Q: What surface of the target does this antibody Fv cover?

A: It covers several strands and the surrounding loops of a DUF3768 domain-containing protein from Alphaproteobacteria, a surface that mixes aromatic and methionine side chains with many acidic ones.

Q: Here is the target sequence: MSPRLTIAELNDNFRKAFAPGTVVATRGVMALPEKVRERIVRKVRSFDDFTPDNDPHGEHDFGMIRDPDAGNIFWKIDYYDLDCEMGSPDPSDAAVTRRVLTIMLASEY
And here is the starting antibody: VH: EVQLVQSGAEVKKPGSSVKVSCKASGGRNSILFLSWVRQAPGQGLEWMGVINPLSGTTDYAQKFQGRVTITADESTSTAYMELSSLRSEDTAVYYCARLARPSASSGFDYWGQGTLVTVSS VL: NFMLTQPHSVSESPGKTVTISCTRSSGSSLIFYAQWYQQRPGSAPTTVIYRSTRRSSGVPDRFSGSIDSSSNSASLTISGLKTEDEADYYCQSYERNIRYLVFGGGTKLTVL

This is the structural model for those sequences.
């Protein structure tokens, strides 16, 4: 039976709710003042600036935001198999996919 | 739609340098995470390096470390690859290609048309 | 060092199915992802599979990608082969970090 939600819908739901899945922040993001980090999290949850240029596959799995204090921030969603050994065999099937949202400074990439 | 347009073919002598350009159009982040890949006649694809233009950070394949320099000019949406101390073995088609994401799970979403560089005496 | 191994060539008749393998050398700690590129003679490569299993826009659904942890490998499968599928096929993954890319040696597909 085909998955009921698209990859983009699964990613949007995860990004907005921080669940189901794991959310991590890099060392550079964790070093920011708490108020700056909270503002960045809000911008990630509300992100909707997907274009053919930055989202060529329509998956809603990546975005760049700018913060006046932190500069350029990337967020991304990666799809793993349940054992985290390989990429997910089917990212549109939540039952076989472990999603990880990473928030990072652009300079850390 | 995003397009990557490279500079024209070059003929070079051994020991010289070549600088190939790659201009992106059709998007606002068009040169983000550009890689350079080369292909010698009859051979496979060989990754040379990548640039993050927001940080200026580059990574180069070990084979080219010390001879290759990748730069970007965001104001013109143009990336450059310069290869120095050219040898005949550097005769190849040089491609720029854009990584879709800062992610290991992504590949290139756009390729340039290729630039033939011929190194001969 | 890290390597991606592909067969040098494969051939099959129109209408049949072919599978091209891409085996990662042992010892890598990175999670395995593979991308696949098609290169027709005289042309730049084009992306057919990203994220190991996802078809790029415009790629026919007879192309599919898979990964297998037990063999530490990825596969490109082309069913219903057409003569236009005759090309070189490259797998690609990462070494050391997510920006250091590695290509397999390539596989020439002949459709007879």
């Amino acid at each position: 039976m085909s998955p009921r939600l698209t990859i983009a819908e699964l990613n949007d739901n995860f990004r907005k709710a921080f669940a189901p899945g794991t959310v991590v922040a890099t060392r550079g993001v964790m070093a920011l003042p708490e108020k700056v980090r909270e503002r960045i999290v809000r911008k990630v949850r509300s992100f909707d600036d997907f274009t053919p240029d930055n989202d060529p596959h329509g998956e809603h799995d990546f975005g760049m935001i700018r913060d006046p204090d932190a500069g350029n921030i990337f967020w991304k969603i990666d799809y793993y198999d349940l054992d985290c050994e390989m990429g997910s065999p089917d990212p549109s099937d939540a039952a076989v996919t472990r999603r990880v949202l990473t928030i990072m400074l652009a300079s850390e990439y | 739609e995003v397009q990557l347009v490279q500079s024209g073919a070059e003929v070079k002598k051994p020991g010289s340098s070549v600088k190939v350009s790659c201009k992106a159009s059709g998007g606002r982040n068009s040169i983000l995470f550009l890689s350079w890949v080369r292909q010698a006649p009859g051979q496979g694809l060989e990754w040379m390096g990548v640039i993050n233009p927001l940080s200026g950070t580059t990574d180069y394949a070990q084979k080219f470390q010390g001879r290759v320099t990748i730069t970007a000019d965001e104001s013109t949406s143009t990336a450059y690859m310069e290869l120095s101390s050219l040898r005949s073995e550097d005769t190849a088609v040089y491609y720029c290609a854009r990584l879709a994401r800062p992610s290991a799970s992504s590949g290139f979403d756009y390729w340039g048309q290729g630039t033939l560089v011929t190194v001969s005496s | 060092n890290f390597m991606l191994t592909q067969p040098h060539s494969v051939s099959e008749s129109p209408g049949k199915t072919v599978t091209i393998s891409c085996t990662r050398s042992s010892g890598s700690s990175l999670i395995f992802y593979a991308q696949w590129y098609q290169q027709r003679p005289g042309s730049a490569p084009t992306t057919v599979i990203y994220r190991s299993t996802r078809r790029s826009s415009g790629v026919p659904d007879r192309f599919s990608g898979s990964i297998d942890s037990s063999s530490n490998s990825a596969s490109l499968t082309i069913s219903g082969l057409k003569t236009e599928d005759e090309a070189d096929y490259y797998c690609q993954s990462y070494e050391r970090n997510i920006r250091y890319l590695v290509f397999g040696g390539g596989t020439k597909l002949t459709v007879l």
How should I read the designs?

A: Structures and outcomes alike are computed predictions, not measurements. H: and L: mark the antibody's heavy and light chains, and unprefixed residues are the target's. Numbering runs sequentially along each chain. Each design is built on and compared with the baseline, the best one so far.

Q: What does L:T53N do in CDR-L2?

A: Predicted affinity increases. Threonine only grazes P89, whereas asparagine hydrogen-bonds to its backbone, probably because the amide reaches farther than the hydroxyl. This design becomes the baseline.

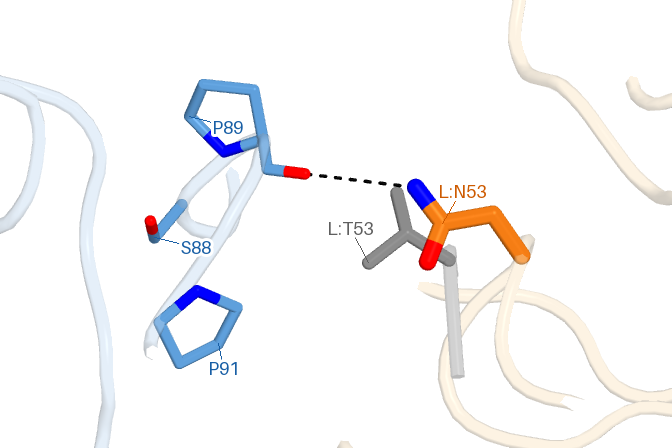
L:T53N beside S88, P89 and P91, with the old side chain gray, the new one orange and target residues blue. These views use one predicted model apiece and draw its polar contacts as dashes; the text goes by what most predictions agree on, which may be fewer bonds.

Q: And H:N29F in CDR-H1?

A: It decreases predicted affinity and is dropped. Asparagine brushes M64, but the ring finds no stable partner. H:I31 gains packing on M64, while H:V2 and H:G27 lose D53 and H:L32 loses F74, suggesting that the bulk shifts the loop.

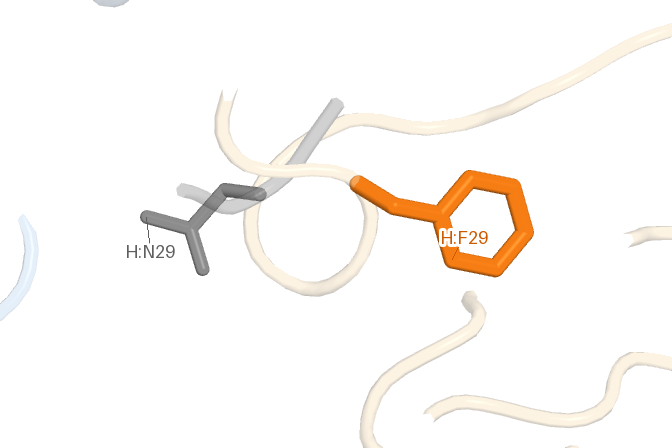
H:N29F, with the old binder overlaid on the new pose and no target residue near enough to draw.

Q: What about L:R54Q in CDR-L2?

A: Predicted affinity is about the same, so arginine stays. It touches I7 and E59 only lightly here, and glutamine makes no lasting contact. The D53 contacts of H:V2 and H:G27 and the bond from L:N53 to P89 also disappear, without evident cost.

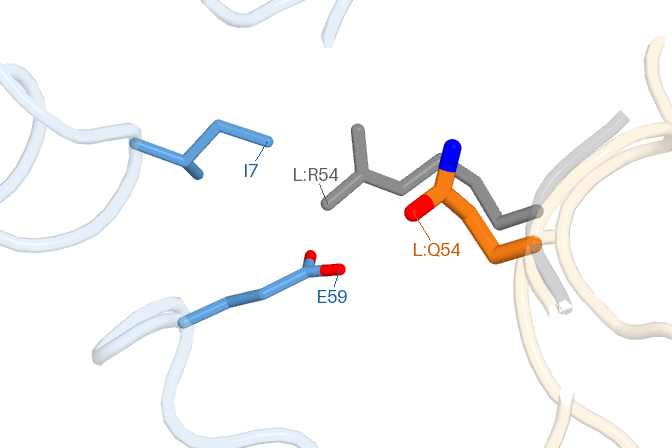
L:R54Q with target residues I7 and E59.

Q: How does H:A100V fare in CDR-H3?

A: It leaves predicted affinity essentially unchanged. Valine's extra methyl groups rest against P56 and H57, which alanine hardly reaches, but the added contact brings no clear benefit. The baseline keeps alanine.

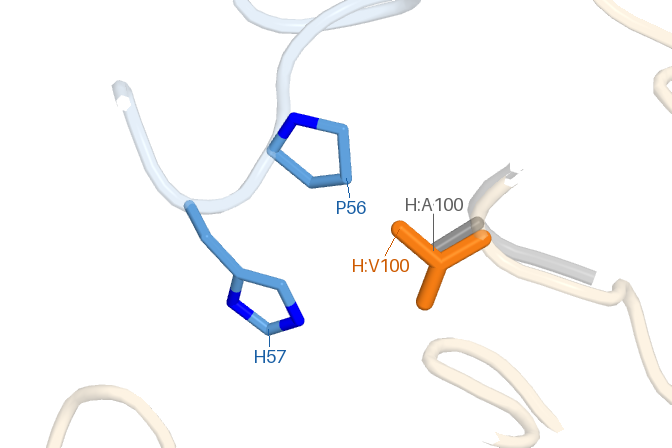
H:A100V with target residues P56 and H57.

Q: What happens with L:S56P in CDR-L2?

A: Predicted affinity increases, and proline is kept. Neither residue holds a target contact in this comparison, so the effect looks indirect. H:R101 gains a salt bridge with D55 and a hydrogen bond to the N54 backbone. Proline may stiffen its own loop, though the contacts cannot establish that.

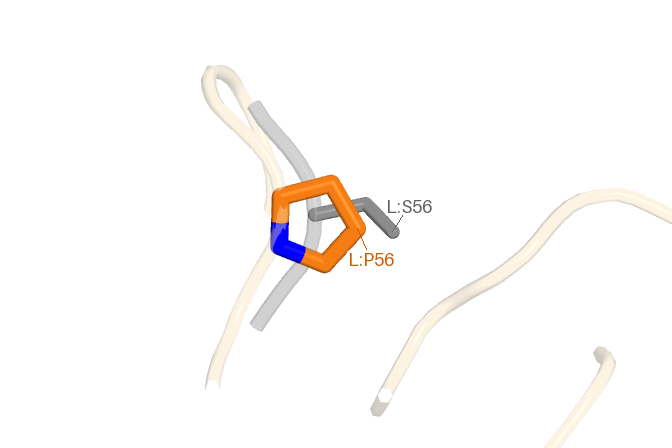
L:S56P, with no target residue close enough to appear.

Q: Suppose H:N29F comes with H:L54V in CDR-H2 and L:R99K in CDR-L3?

A: Together they decrease predicted affinity, and the baseline stands. Where leucine meets F74, valine meets M64, N72, F74 and A106. L:K99 hydrogen-bonds to the Y109 backbone, which the baseline's arginine does not. H:F29, however, gives up a light touch on N54 and again has no partner. It is the likeliest cause, given its earlier result alone.

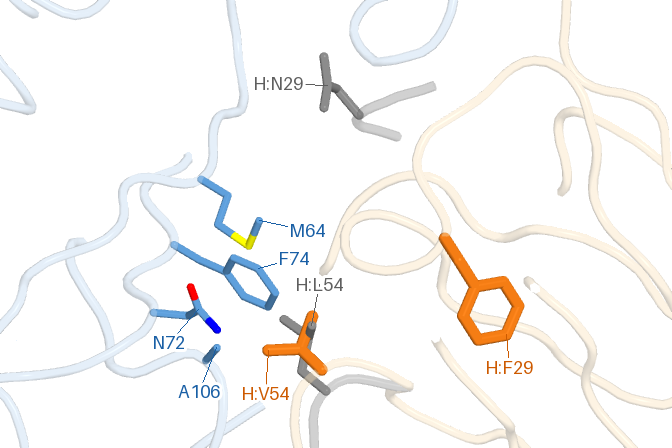
H:L54V and H:N29F, shown with M64, N72, F74 and A106.

Q: What of H:G26K, H:R98H and L:N53V together?

A: Predicted affinity decreases, so none is kept. H:K26 skims D53, as glycine does. Histidine loses H:R98's hydrogen bond to the D53 backbone, and valine trades L:N53's backbone bond for nonpolar contact with P89 and P91. New bonds from H:S103 to D78 and H:D109 to H57 apparently fail to compensate, but no single change can be blamed.

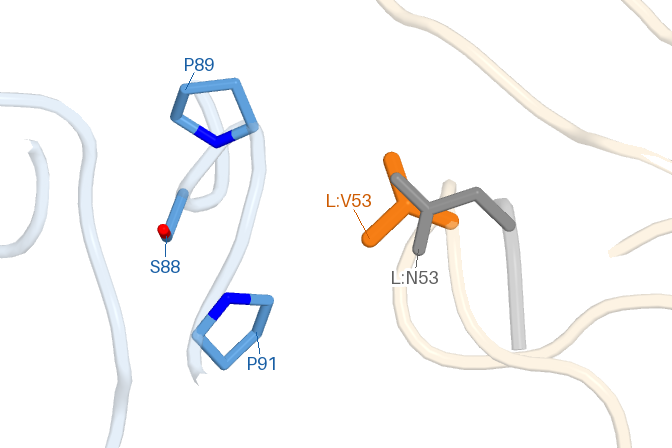
L:N53V with target residues S88, P89 and P91.

Q: And H:N29L, H:R98L and H:S103W?

A: This set also decreases predicted affinity and is discarded. H:L29 lies against D53, and tryptophan extends serine's Y109 contact to F74, K76 and M104. Yet H:L98 has no side-chain donor for the D53 backbone, and H:E1 loses its bond to D53 too. Both designs replacing H:R98 thus lose ground, which hints that its bond matters without isolating it.

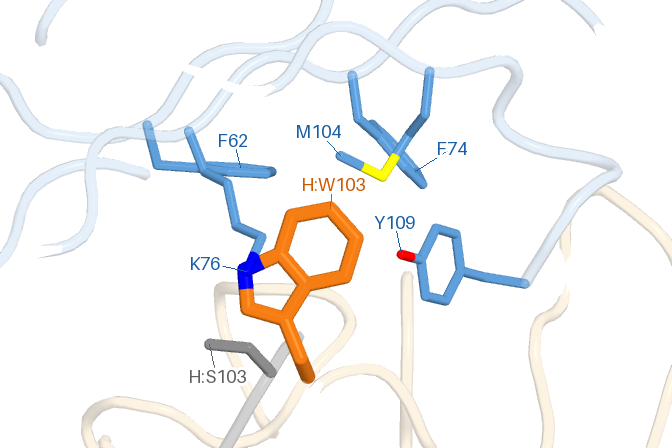
H:S103W among F62, F74, K76, M104 and Y109.

Q: What does H:S106R do in CDR-H3?

A: Predicted affinity decreases sharply, so serine stays. Serine has no regular contact here, while arginine leans on H57 and forms salt bridges with E59 and D61. Meanwhile, the links from H:E1 to D53, H:R101 to D55 and L:F32 to G87 vanish. Fitting in the long side chain may disturb the wider interface despite the matching charge.

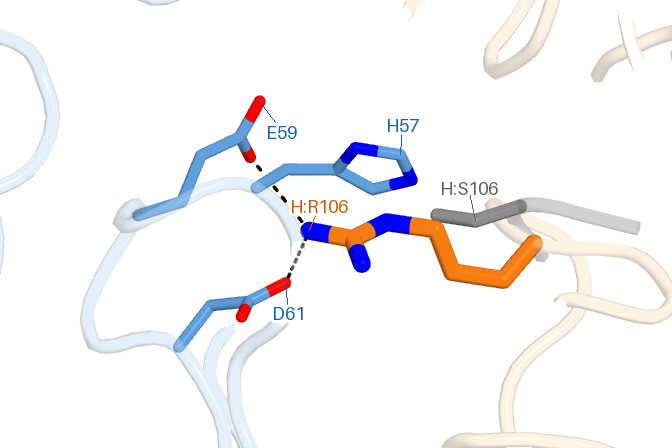
H:S106R with target residues H57, E59 and D61.

Q: How about L:L30G in CDR-L1?

A: The result is a decrease in predicted affinity, and leucine remains. It sits against M86, and glycine has no side chain to replace that hydrophobic contact. L:I31 picks up Y80 and E85 as L:F32 loses Y80, so the loop seems to rearrange.

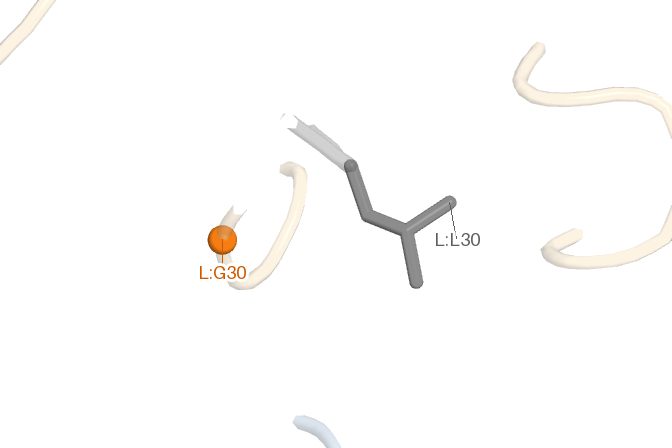
L:L30G, with the old binder superimposed on the new pose and no target residue within drawing range.

Q: What comes of H:S30Y and H:I31V in CDR-H1, plus H:R101W?

A: Predicted affinity decreases, and the baseline is retained. Tyrosine exchanges serine's bond to the D53 backbone for one to N54 and reaches M64. The shorter valine loses isoleucine's packing on F62, M64 and F74. Tryptophan keeps F62 and adds G63, but forfeits arginine's N54 bond and its salt bridges with D55 and D61. Lost packing, lost charge pairing or both could be responsible.

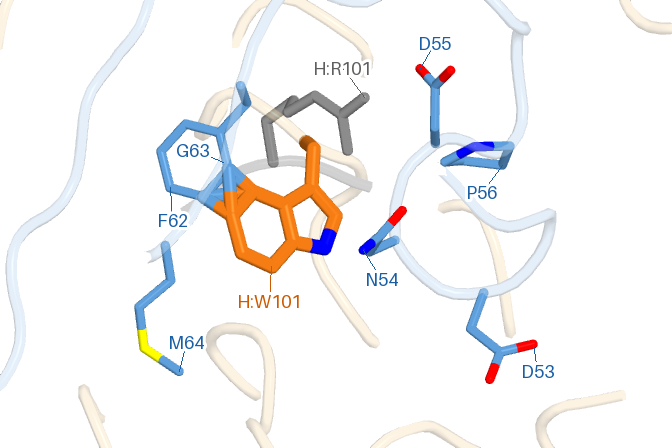
H:R101W with the D53 to P56 stretch, F62, G63 and M64.

Q: And L:F32M in CDR-L1?

A: There is a large decrease in predicted affinity, so phenylalanine stays. Methionine still touches Y80 and M86, but loses both the packing and the backbone-to-backbone hydrogen bond with G87. The rigid ring probably positions the main chain for that bond. Heavy-chain links to D53, N54 and D55 go as well.

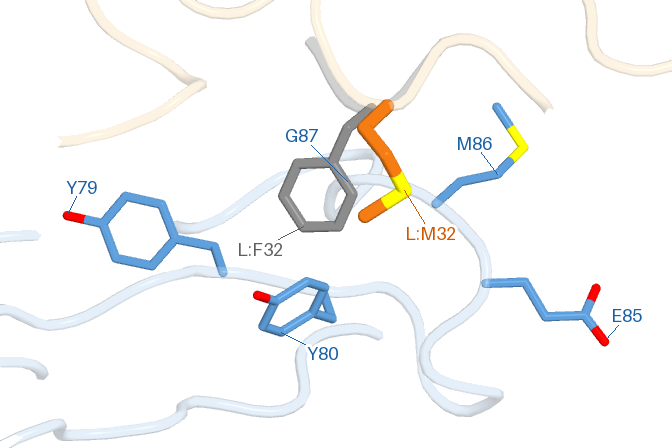
L:F32M with Y79, Y80, E85, M86 and G87.

Q: What if H:L54V and L:R99K come with H:S105D in CDR-H3?

A: Predicted affinity increases, and all three enter the baseline. Valine again spreads beyond F74 to M64, N72 and A106, while lysine just grazes Y109. Aspartate replaces a contact-free serine and sits near D78, normally an unfavorable pairing of like charges. H:R101 leaves N54 and D55 and bonds to the I77 backbone, H:F33 gains F62, and H:A100 gains P56. The benefit may lie in this broader resettling, and no one change can take the credit.

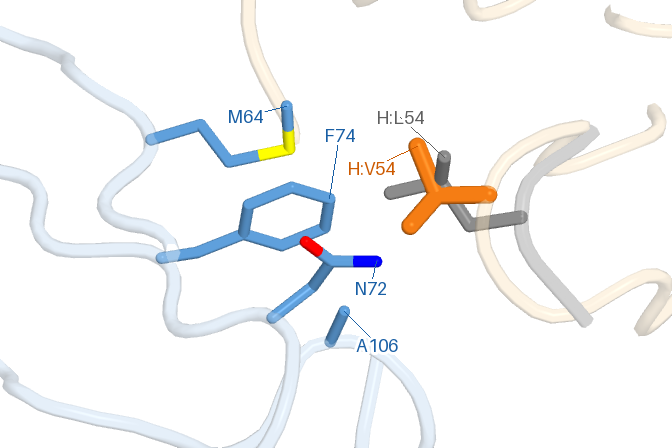
H:L54V with target residues M64, N72, F74 and A106.

Q: What does H:V54H do from there?

A: Predicted affinity holds roughly level, and valine stays. Histidine keeps M64 and F74 but not N72 or A106, while H:P102 gains F74. Valine's wider contacts therefore seem replaceable.

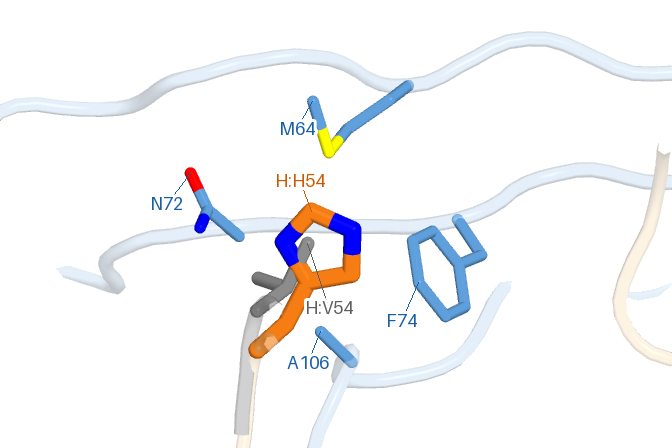
H:V54H alongside M64, N72, F74 and A106.

Q: And H:R28T, H:S55A and L:R54Y together?

A: They decrease predicted affinity and are not adopted. Threonine loses H:R28's salt bridge with D49 and only brushes D53, while alanine preserves serine's contact with S107. In this baseline L:R54 forms salt bridges with E59 and D90. Tyrosine keeps its I7 contact, adds P91 and hydrogen-bonds to D90, but carries no charge. Lost charge pairing is a plausible cause, although L:R54Q is tolerated in an earlier baseline lacking those bridges.

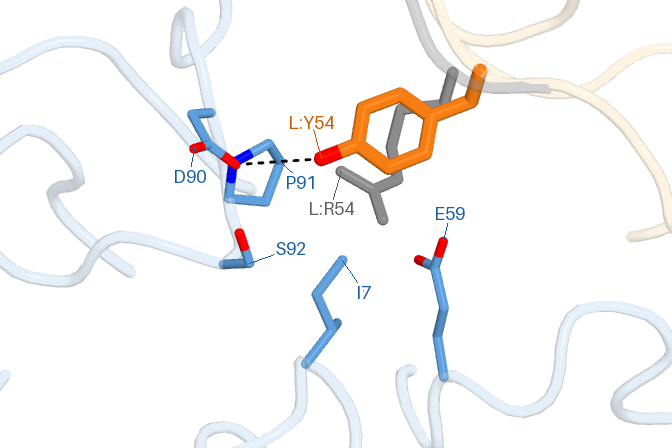
L:R54Y with I7, E59, D90, P91 and S92.

Q: Which design is best overall?

A: The one carrying H:L54V, H:S105D, L:T53N, L:S56P and L:R99K. Its predicted affinity is far higher than the start's, and its interface is modelled with confidence.

Its sequence is: VH: EVQLVQSGAEVKKPGSSVKVSCKASGGRNSILFLSWVRQAPGQGLEWMGVINPVSGTTDYAQKFQGRVTITADESTSTAYMELSSLRSEDTAVYYCARLARPSADSGFDYWGQGTLVTVSS VL: NFMLTQPHSVSESPGKTVTISCTRSSGSSLIFYAQWYQQRPGSAPTTVIYRSNRRPSGVPDRFSGSIDSSSNSASLTISGLKTEDEADYYCQSYERNIKYLVFGGGTKLTVL

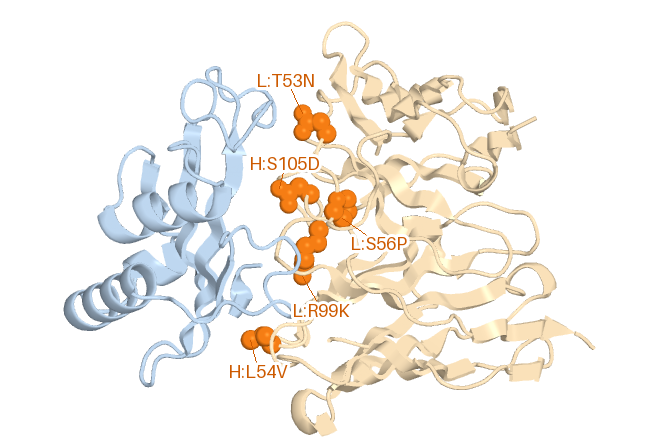
The whole final complex, with the target pale blue, the binder pale orange and side chains that differ from the start as orange spheres.

Q: What does this target want from a binder?

A: The predictions favor well-placed positive charges facing its acidic residues: H:R28 at D49, H:R101 at D61 and D78, and L:R51 and L:R54 around E59. They also favor hydrogen-bond donors for exposed loop backbone, with L:N53 at P89 and H:R98 at D53. Support for the arginines comes from modelled contacts and combined changes, so it is less certain.

Around M86 and G87, they favor an aromatic ring at L:F32 and a hydrophobic side chain at L:L30. H:I31, H:F33 and H:V54 cover the nonpolar patch of F62, M64 and F74, with histidine tolerated in place of that valine. L:P56, which rests on H57 in the final model, is preferred to serine.

They disfavor bulky hydrophobic replacements for H:N29, arginine in place of H:S106, and stripping away the packing on M86. New contacts, even salt bridges, can accompany lower predicted affinity when established backbone bonds are lost elsewhere.